The most distinctive residue of this site is a glutamate on an exposed strand, right beside a patch of hydrophobic side chains. It belongs to the target, the flagellar assembly factor FliW from Actinomycetota, and the binder is a three-helix miniprotein of 71 residues. Every structure and outcome here is a computational prediction, and none comes from an assay.

Target sequence: MSVPDEPRVLRFRDGIPGFPTALRFVLSDLTDDGTFQLLTNVEDPSLALVVASPWLFFPDYTPELPVGDQVVLGIDRPEEAVLFCTVIADDETEALHLNLRAPFVLNARTLAARQVVLEDTGLPLRATVTAGG

Starting binder: SGEEEEEERMRRLFRAIYRLIKLMPELRPAFKRLYKELKEEVGDDEEELEERIAEMLLERYRRMLRRFEAQ

Backbone model:
Amino acid sequence: MSVPDEPRVLRFRDGIPGFPTALRFVLSDLTDDGTFQLLTNVEDPSLALVVASPWLFFPDYTPELPVGDQVVLGIDRPEEAVLFCTVIADDETEALHLNLRAPFVLNARTLAARQVVLEDTGLPLRATVTAGG
Amino acid sequence: SGEEEEEERMRRLFRAIYRLIKLMPELRPAFKRLYKELKEEVGDDEEELEERIAEMLLERYRRMLRRFEAQ
Repeated sequence: MSVPDEPRVLRFRDGIPGFPTALRFVLSDLTDDGTFQLLTNVEDPSLALVVASPWLFFPDYTPELPVGDQVVLGIDRPEEAVLFCTVIADDETEALHLNLRAPFVLNARTLAARQVVLEDTGLPLRATVTAGG
Repeated sequence: SGEEEEEERMRRLFRAIYRLIKLMPELRPAFKRLYKELKEEVGDDEEELEERIAEMLLERYRRMLRRFEAQ
């Protein structure tokens, strides 16, 4: 799915962890097909994160959203939620990691969004992506 | 400076993204247009292609940041 000509603004009611004043972000295609996207803060564009769907790399990922986060987002059913995770590269090995513990969750109908820190401590903050998986 | 360190970090990330896409052929549509254009310029030099793709992704990143900067 390509990004529209005019960017849609995602609204983070309480910002994101560590950046409580980062209230509005735009999601743009970094790669041609949108497999990797850039999430950029409107108020401070130096806050920009590369994100991707976790299921591309971790098909068994089964996050459980706390009810409070679902209420804030206006999500009544699981299929209403779109999830994406930050992508980083290890400084030494350049291996890619996804943050499976704190996904971004988007109500695609309303554009309400939230970075949700999940309660399952078994989910890694730096899940290593491997090819051929 | 902090800007130079951030750009170098992003360049490493973009190289890593391209390397992953090379290893997972099902992800190759992610670079379809960019790959085609750069391969015509660079040919079969895979190291040069990797650096050029990372640089092009960095330029996309820079353009997004500029769209939101105050005048």

That glutamate is target E94. Binder helix 1 pairs R15 and R19 with it and R12 with target D91, while laying L13, A16, I17 and L20 on the hydrophobic patch. Helix 2 runs past the target loop from L30 to D33, and helix 3 crosses the strands toward target P45.

## Variant 1: L65K and F68M

In helix 3, L65 touches target P45, and F68 lies against target V26, T40, V42 and P45. The predicted call on L65K with F68M is enhanced binding, and this becomes the running best.

Both new residues keep the old partners, and binder E69 now reaches P45 too. Flexible side chains may suit this exposed edge, but neither substitution can be credited separately.

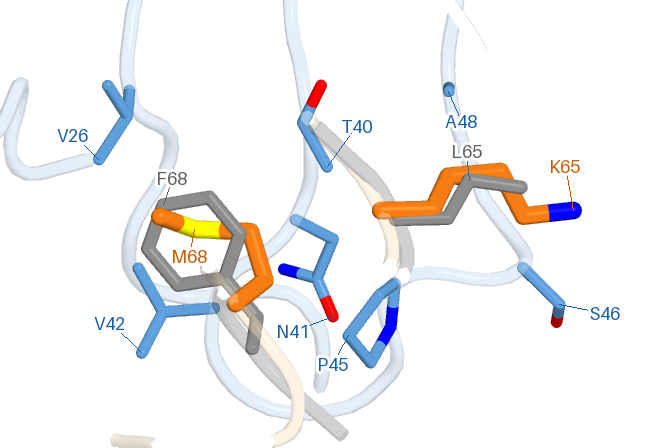
F68M and L65K near target V26, T40, V42 and P45, with old side chains gray, new ones orange and target residues blue. Dashes in these pictures mark polar contacts in a single prediction; the discussion ignores those that don't recur across predictions.

## Variant 2: L34R and M68Y

L34 in helix 2 only grazes target D32, while M68 covers the patch from target V26 to P45. Swapped into the running best, L34R and M68Y boost predicted binding, and both are carried forward.

R34 finds no steady partner and Y68 touches only V26, though binder M64 gains target L30 and K65 gains target A48. Arginine near an acidic loop is plausible chemistry, but the contacts do not settle the cause.

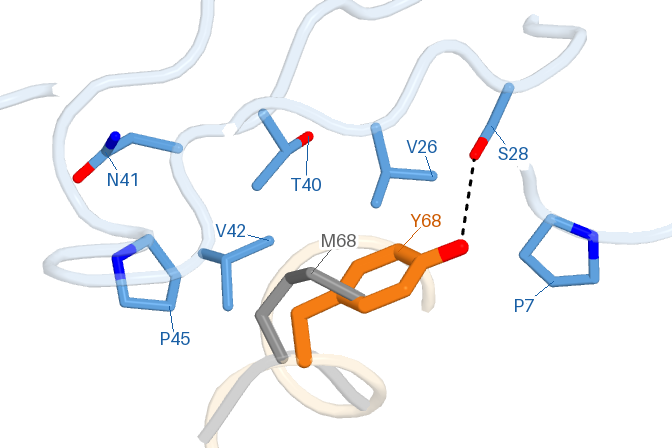
M68Y beside target V26, T40, V42 and P45.

## Variant 3: E40A

Binder E40, in helix 2, has no lasting contact with the target. The model says E40A leaves the interface about as strong, so the running best stands. Alanine makes no contact either, as suits a position away from the site.

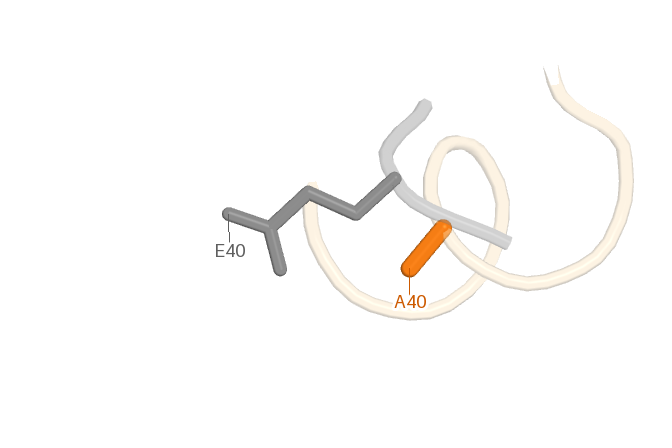
E40A, with no target residue close enough to draw.

## Variant 4: L23R, F31I and L49I

L23, at the end of helix 1, rests on target A131. F31 in helix 2 brushes target T31 and D32, and L49 in helix 3 is off the interface. Together, L23R, F31I and L49I are expected to raise affinity, giving a new running best.

R23 only skims A131, and neither isoleucine holds a target contact. Binder F14 gains target V50 and A16 regains target E94, so helix 1 may seat better, though which substitution is responsible is unclear.

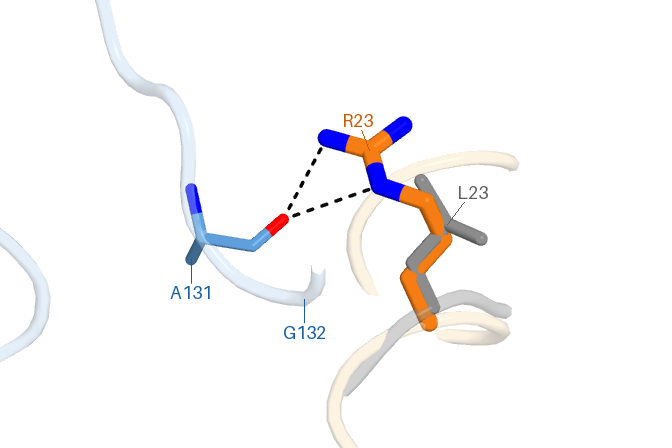
L23R next to target A131 and G132.

## Variant 5: L27K, L57F and Y68H

L27 in helix 2 lies against target F57, binder L57 in helix 3 grazes target L30 and T31, and Y68 touches target V26. The combination of L27K, L57F and Y68H severely compromises predicted affinity and is dropped.

The new phenylalanine sits more fully on L30 and T31, and H68 keeps V26, but K27 leaves target F57. Trading that hydrophobic contact for a charge is a plausible cause, although it is not isolated.

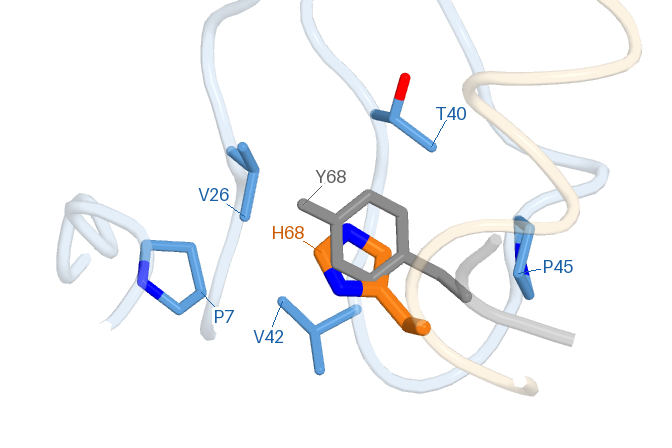
Y68H near target V26, T40, V42 and P45.

## Variant 6: R23L and Y68F

R23 skims target A131 and Y68 touches target V26. For R23L with Y68F, which restore the starting residues, the predicted call is greatly reduced binding.

Yet L23 settles on A131, and F68 recovers target T40, V42 and P45, while binder E69 loses P45. More hydrophobic contact does not guarantee a better prediction, and the contacts leave so large a drop unexplained.

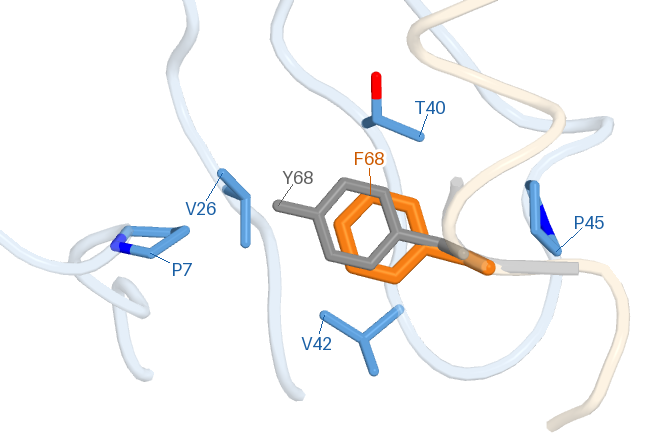
Y68F among target V26, T40, V42 and P45.

## Variant 7: M64R and E69D

In helix 3, M64 spreads over target S28, D29, L30 and L38, and E69 touches target P45. Placed in the running best, M64R and E69D sharply impair predicted binding.

D69 keeps P45, whereas R64 exchanges its packing for a hydrogen bond to the backbone of D29. An exposed hydrogen bond may be poor payment for uncovering leucines, though the shorter acid could share the blame.

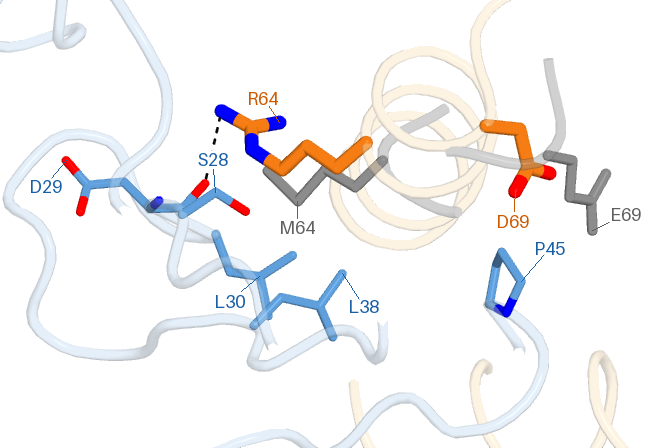
M64R and E69D with target S28, D29, L30, L38 and P45.

## Variant 8: K65A

Binder K65 lies along target P45 and A48. The model says K65A greatly weakens the interface.

Alanine keeps only P45. Binder Y61 picks up A48, but M64 loses target L30 and A30 loses a hydrogen bond to target D33. Lysine probably contributes through its long stem, its charge against an acidic target, or both.

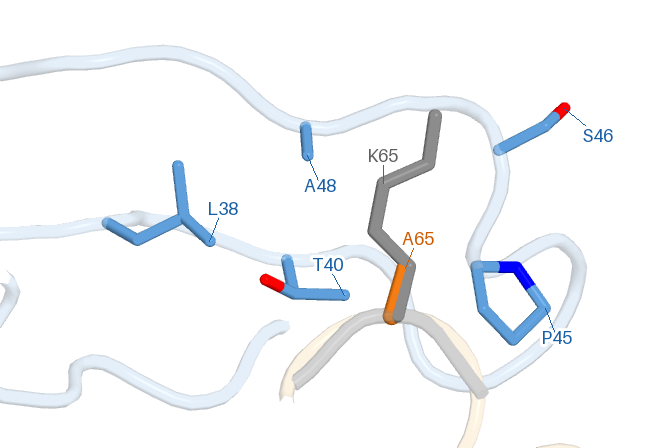
K65A near target P45, S46 and A48.

## Variant 9: E69K

E69, near the end of helix 3, touches target P45. E69K in the binder is expected to lower affinity.

Lysine touches P45 as well, so the contacts offer no explanation. The glutamate might help stabilize a helix rich in basic residues, including K65 one turn away.

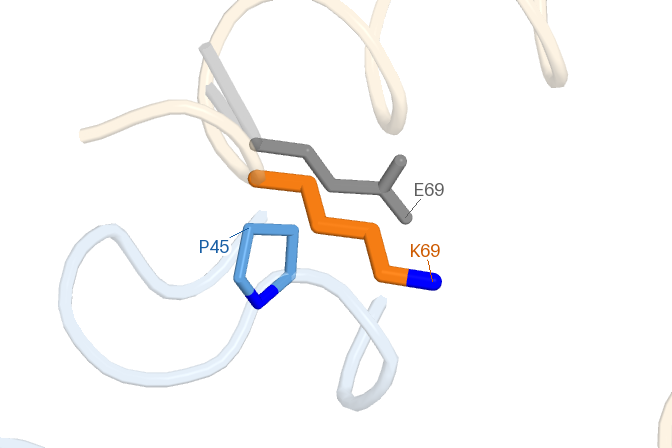
E69K beside target P45.

## Variant 10: L38A

The binder's own L38, in helix 2, makes no steady contact with the target. The L38A substitution boosts predicted affinity and joins the running best.

Alanine is also off the interface, but nearby arginines rearrange. Binder R34 takes over the salt bridge to target D32 and the hydrogen bond to the target L30 backbone from binder R60, which shifts to the backbone of target D29. Removing bulk may let the helices settle differently against this loop.

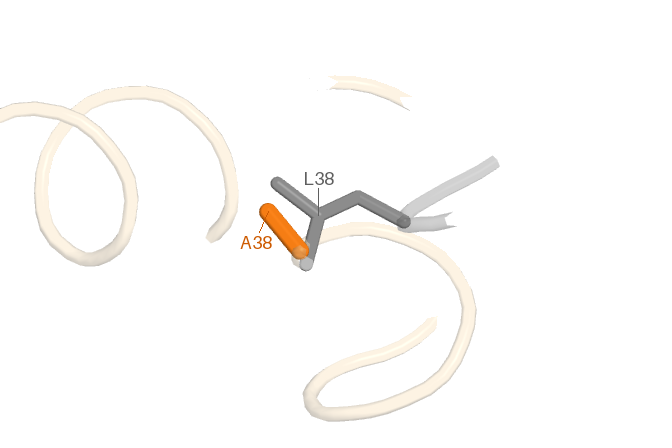
Binder L38A, with no target residue near enough to draw.

## Variant 11: A30V

Binder A30, in helix 2, sits against target T31 and shares a backbone hydrogen bond with target D32. For A30V, the predicted call is reduced binding.

Valine keeps both and adds target D33, but binder L27 slips from target F57 to L56, and L20 loses target A131. With the backbones this close, a branched side chain probably nudges helix 2 out of place.

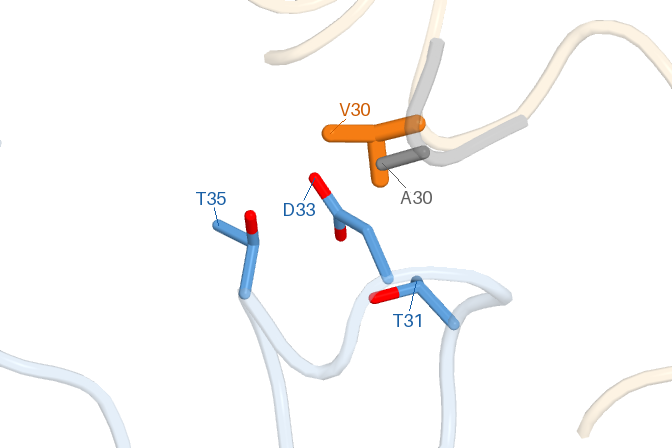
A30V against target T31, D33 and T35.

## Variant 12: A38L and K65L

Binder A38 is off the interface, and K65 touches target P45. Swapped into the running best, A38L and K65L badly impair predicted binding.

L65 still touches P45. Binder R60 returns to its earlier partners, and R34 loses its hydrogen bond to target L30. Undoing L38A probably accounts for part of the loss, and removing the lysine may add to it.

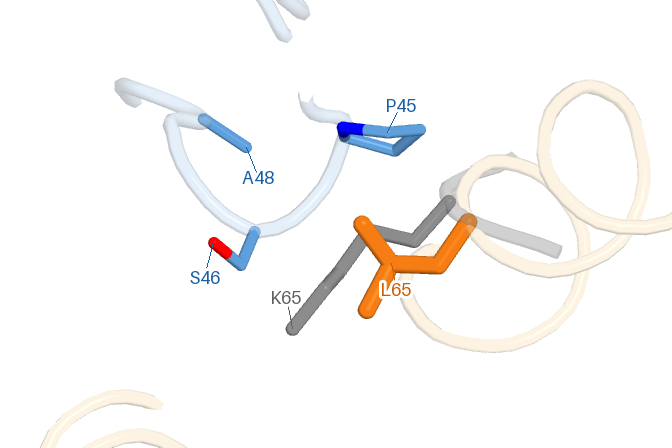
K65L near target P45, S46 and A48.

## Variant 13: R34L and Y68F

R34 binds target D32 and the target L30 backbone, and Y68 now touches target V26 and P45. The model says R34L with Y68F leaves the strength of the interface essentially intact, and the running best is unchanged.

L34 only brushes D32, but binder R60 resumes both polar contacts, and F68 adds target T40 and V42. Phenylalanine looks tolerable here, which casts suspicion on R23L in variant 6, although the backgrounds differ.

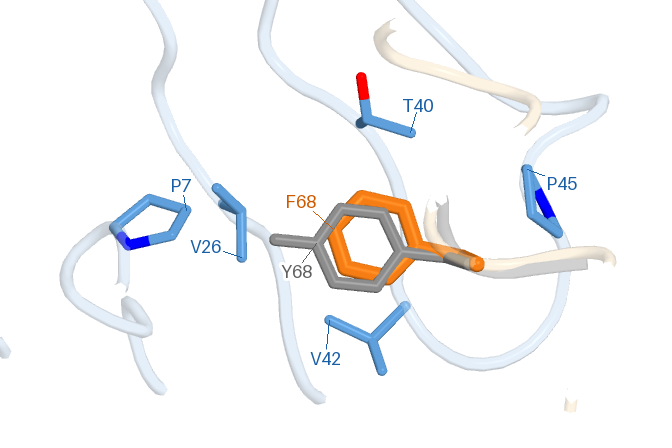
Y68F facing target V26, T40, V42 and P45.

## Variant 14: F14M and R67I

F14 in helix 1 rests on target L30, and R67 in helix 3 grazes target D5. F14M and R67I together are expected to leave affinity about the same, and are not kept.

Methionine still covers L30, while I67 has no steady partner. Position 14 seems to accept another large hydrophobic residue, and the D5 contact appears dispensable.

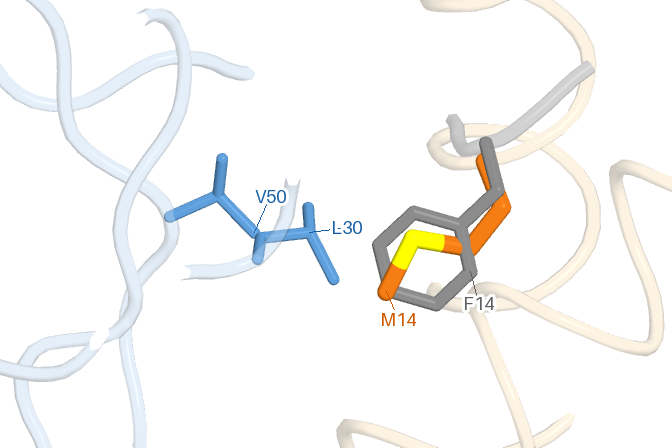
F14M beside target L30 and V50.

## Variant 15: L13W and M64T

Binder L13 nestles among target V50, V87, I88 and A89, and M64 lies on target S28 and L38. The L13W and M64T pair heavily compromises predicted affinity.

Tryptophan keeps the same neighbours, but binder R12 loses target E94 and L20 loses target A131, as though the bulk displaces helix 1. T64 abandons S28 and L38 for target T40. Either change could be costly.

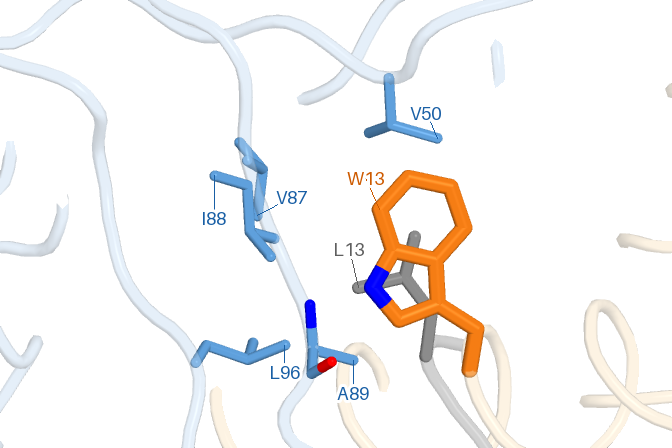
L13W among target V50, V87, I88, A89 and L96.

## Variant 16: R15P and I17V

In helix 1, R15 forms a salt bridge with target E94, and I17 contacts target F36 and L96. The predicted call on R15P with I17V is far weaker binding.

The variant cannot be placed on the target with confidence, so its contacts are unknown. Proline likely disrupts the helix as well as removing the charge, and valine may underfill the hydrophobic patch.

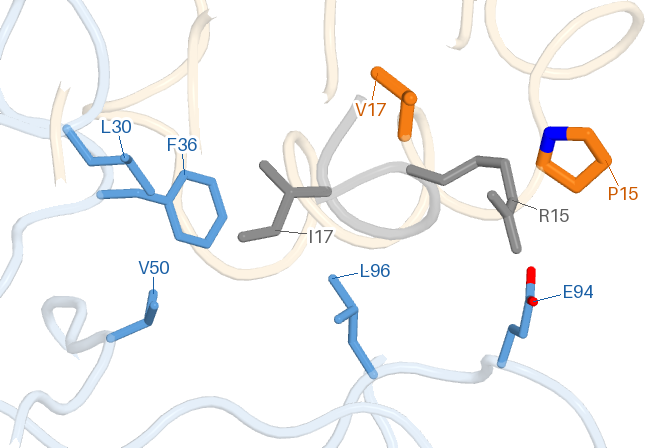
I17V and R15P laid onto the earlier design's pose, near target F36, E94 and L96.

## Variant 17: R34L

Binder R34 holds target D32 and the backbone of target L30. Put into the running best alone, R34L does not appreciably alter predicted binding and is not adopted.

Leucine hardly reaches D32, and binder R60 again steps in. Either arginine can apparently serve this loop. Comparison with variant 13 also suggests that Y68F is roughly neutral in this background.

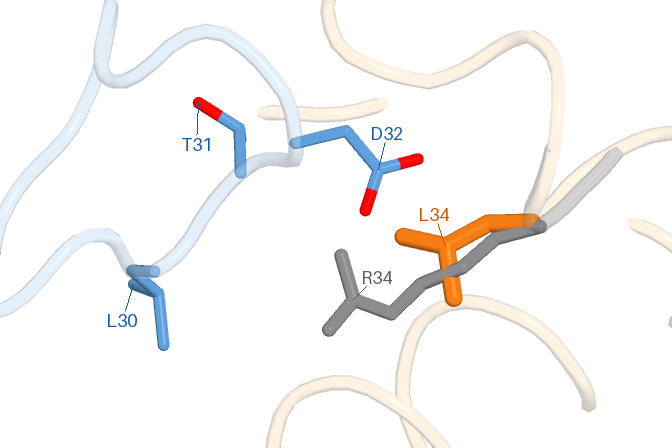
R34L beside target L30, T31 and D32.

## Variant 18: R23L, R34L and K65L

R23 now rests on target A131, R34 pairs with target D32, and K65 touches target P45. The model says R23L, R34L and K65L together weaken the interface.

L23 and L65 keep their partners and binder R60 takes over D32, while L20 loses A131. Since R34L alone changes little, the cost probably lies at 23, 65 or both, perhaps through lost positive charge. The drop is milder than in variants 6 and 12, so these effects do not simply add.

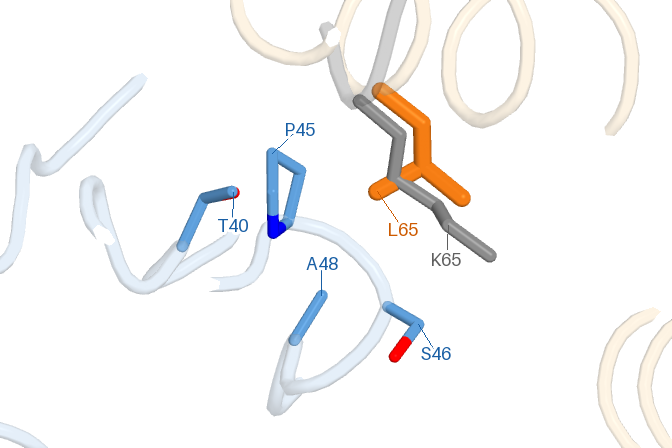
K65L near target T40, P45, S46 and A48.

## Variant 19: A30E

Binder A30 lies tight against target T31, its backbone hydrogen-bonded to target D32. A30E in the binder is expected to lower affinity substantially.

Glutamate hydrogen-bonds to the D32 backbone but brings its charge close to that aspartate's. Binder R34 loses its hold on the loop, and L27 leaves target F57. Crowding, as with valine, is probably compounded by repulsion.

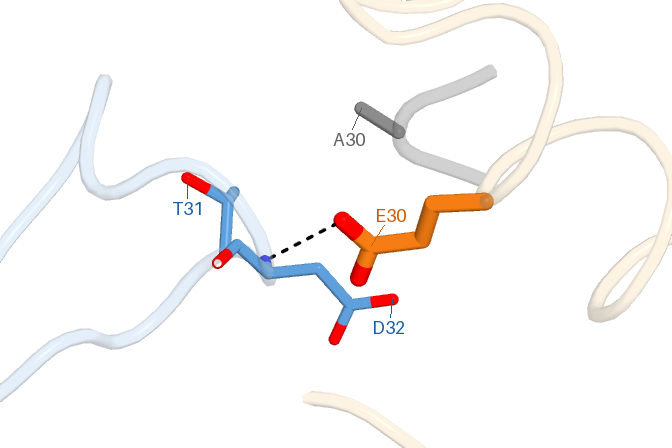
A30E near target T31 and D32, with the old binder laid onto the new pose.

## What the target wants

The best design overall is variant 10, carrying L23R, F31I, L34R, L38A, L49I, L65K and F68Y. Its predicted binding is far better than that of the starting binder, and its interface is modelled with confidence.

Final binder: SGEEEEEERMRRLFRAIYRLIKRMPELRPAIKRRYKEAKEEVGDDEEEIEERIAEMLLERYRRMKRRYEAQ

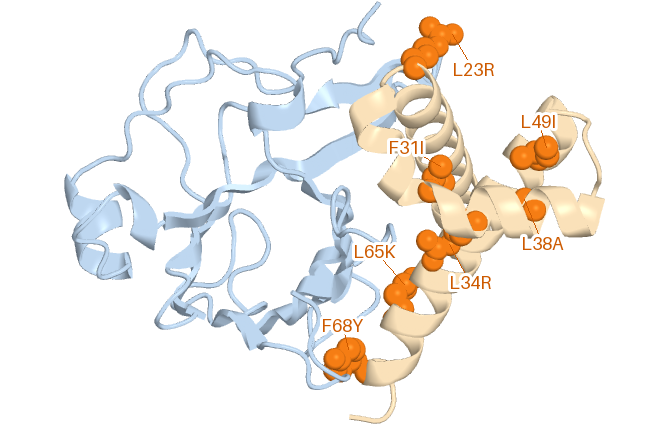
The final complex, with the target pale blue, the binder pale orange and side chains that differ from the start as orange spheres.

The predictions favor an unbroken helix 1 with hydrophobic L13, I17 and L20 on the patch around target F36, V50, V87 and L96, and with R12, R15 and R19 facing target D91 and E94. That advice rests mostly on the modelled contacts, since none of these residues is varied alone. Phenylalanine or methionine serves at binder 14.

At the acidic target loop, the predictions favor a small alanine at binder 30 and an arginine, from 34 or 60, within reach of target D32. Binder L27 covers target F57, and alanine does better than leucine at binder 38, behind the interface. On helix 3 they favor methionine at 64 over target L38, lysine at 65 and glutamate at 69 beside target P45, and tyrosine or phenylalanine at 68. Arginine at 23 is favored more tentatively.

The clearest things to avoid are bulk or negative charge at binder 30, alanine at 65 and lysine at 69. Proline in helix 1, tryptophan at 13, lysine at 27 and polar residues at 64 are also suspect, though each appears only alongside other substitutions.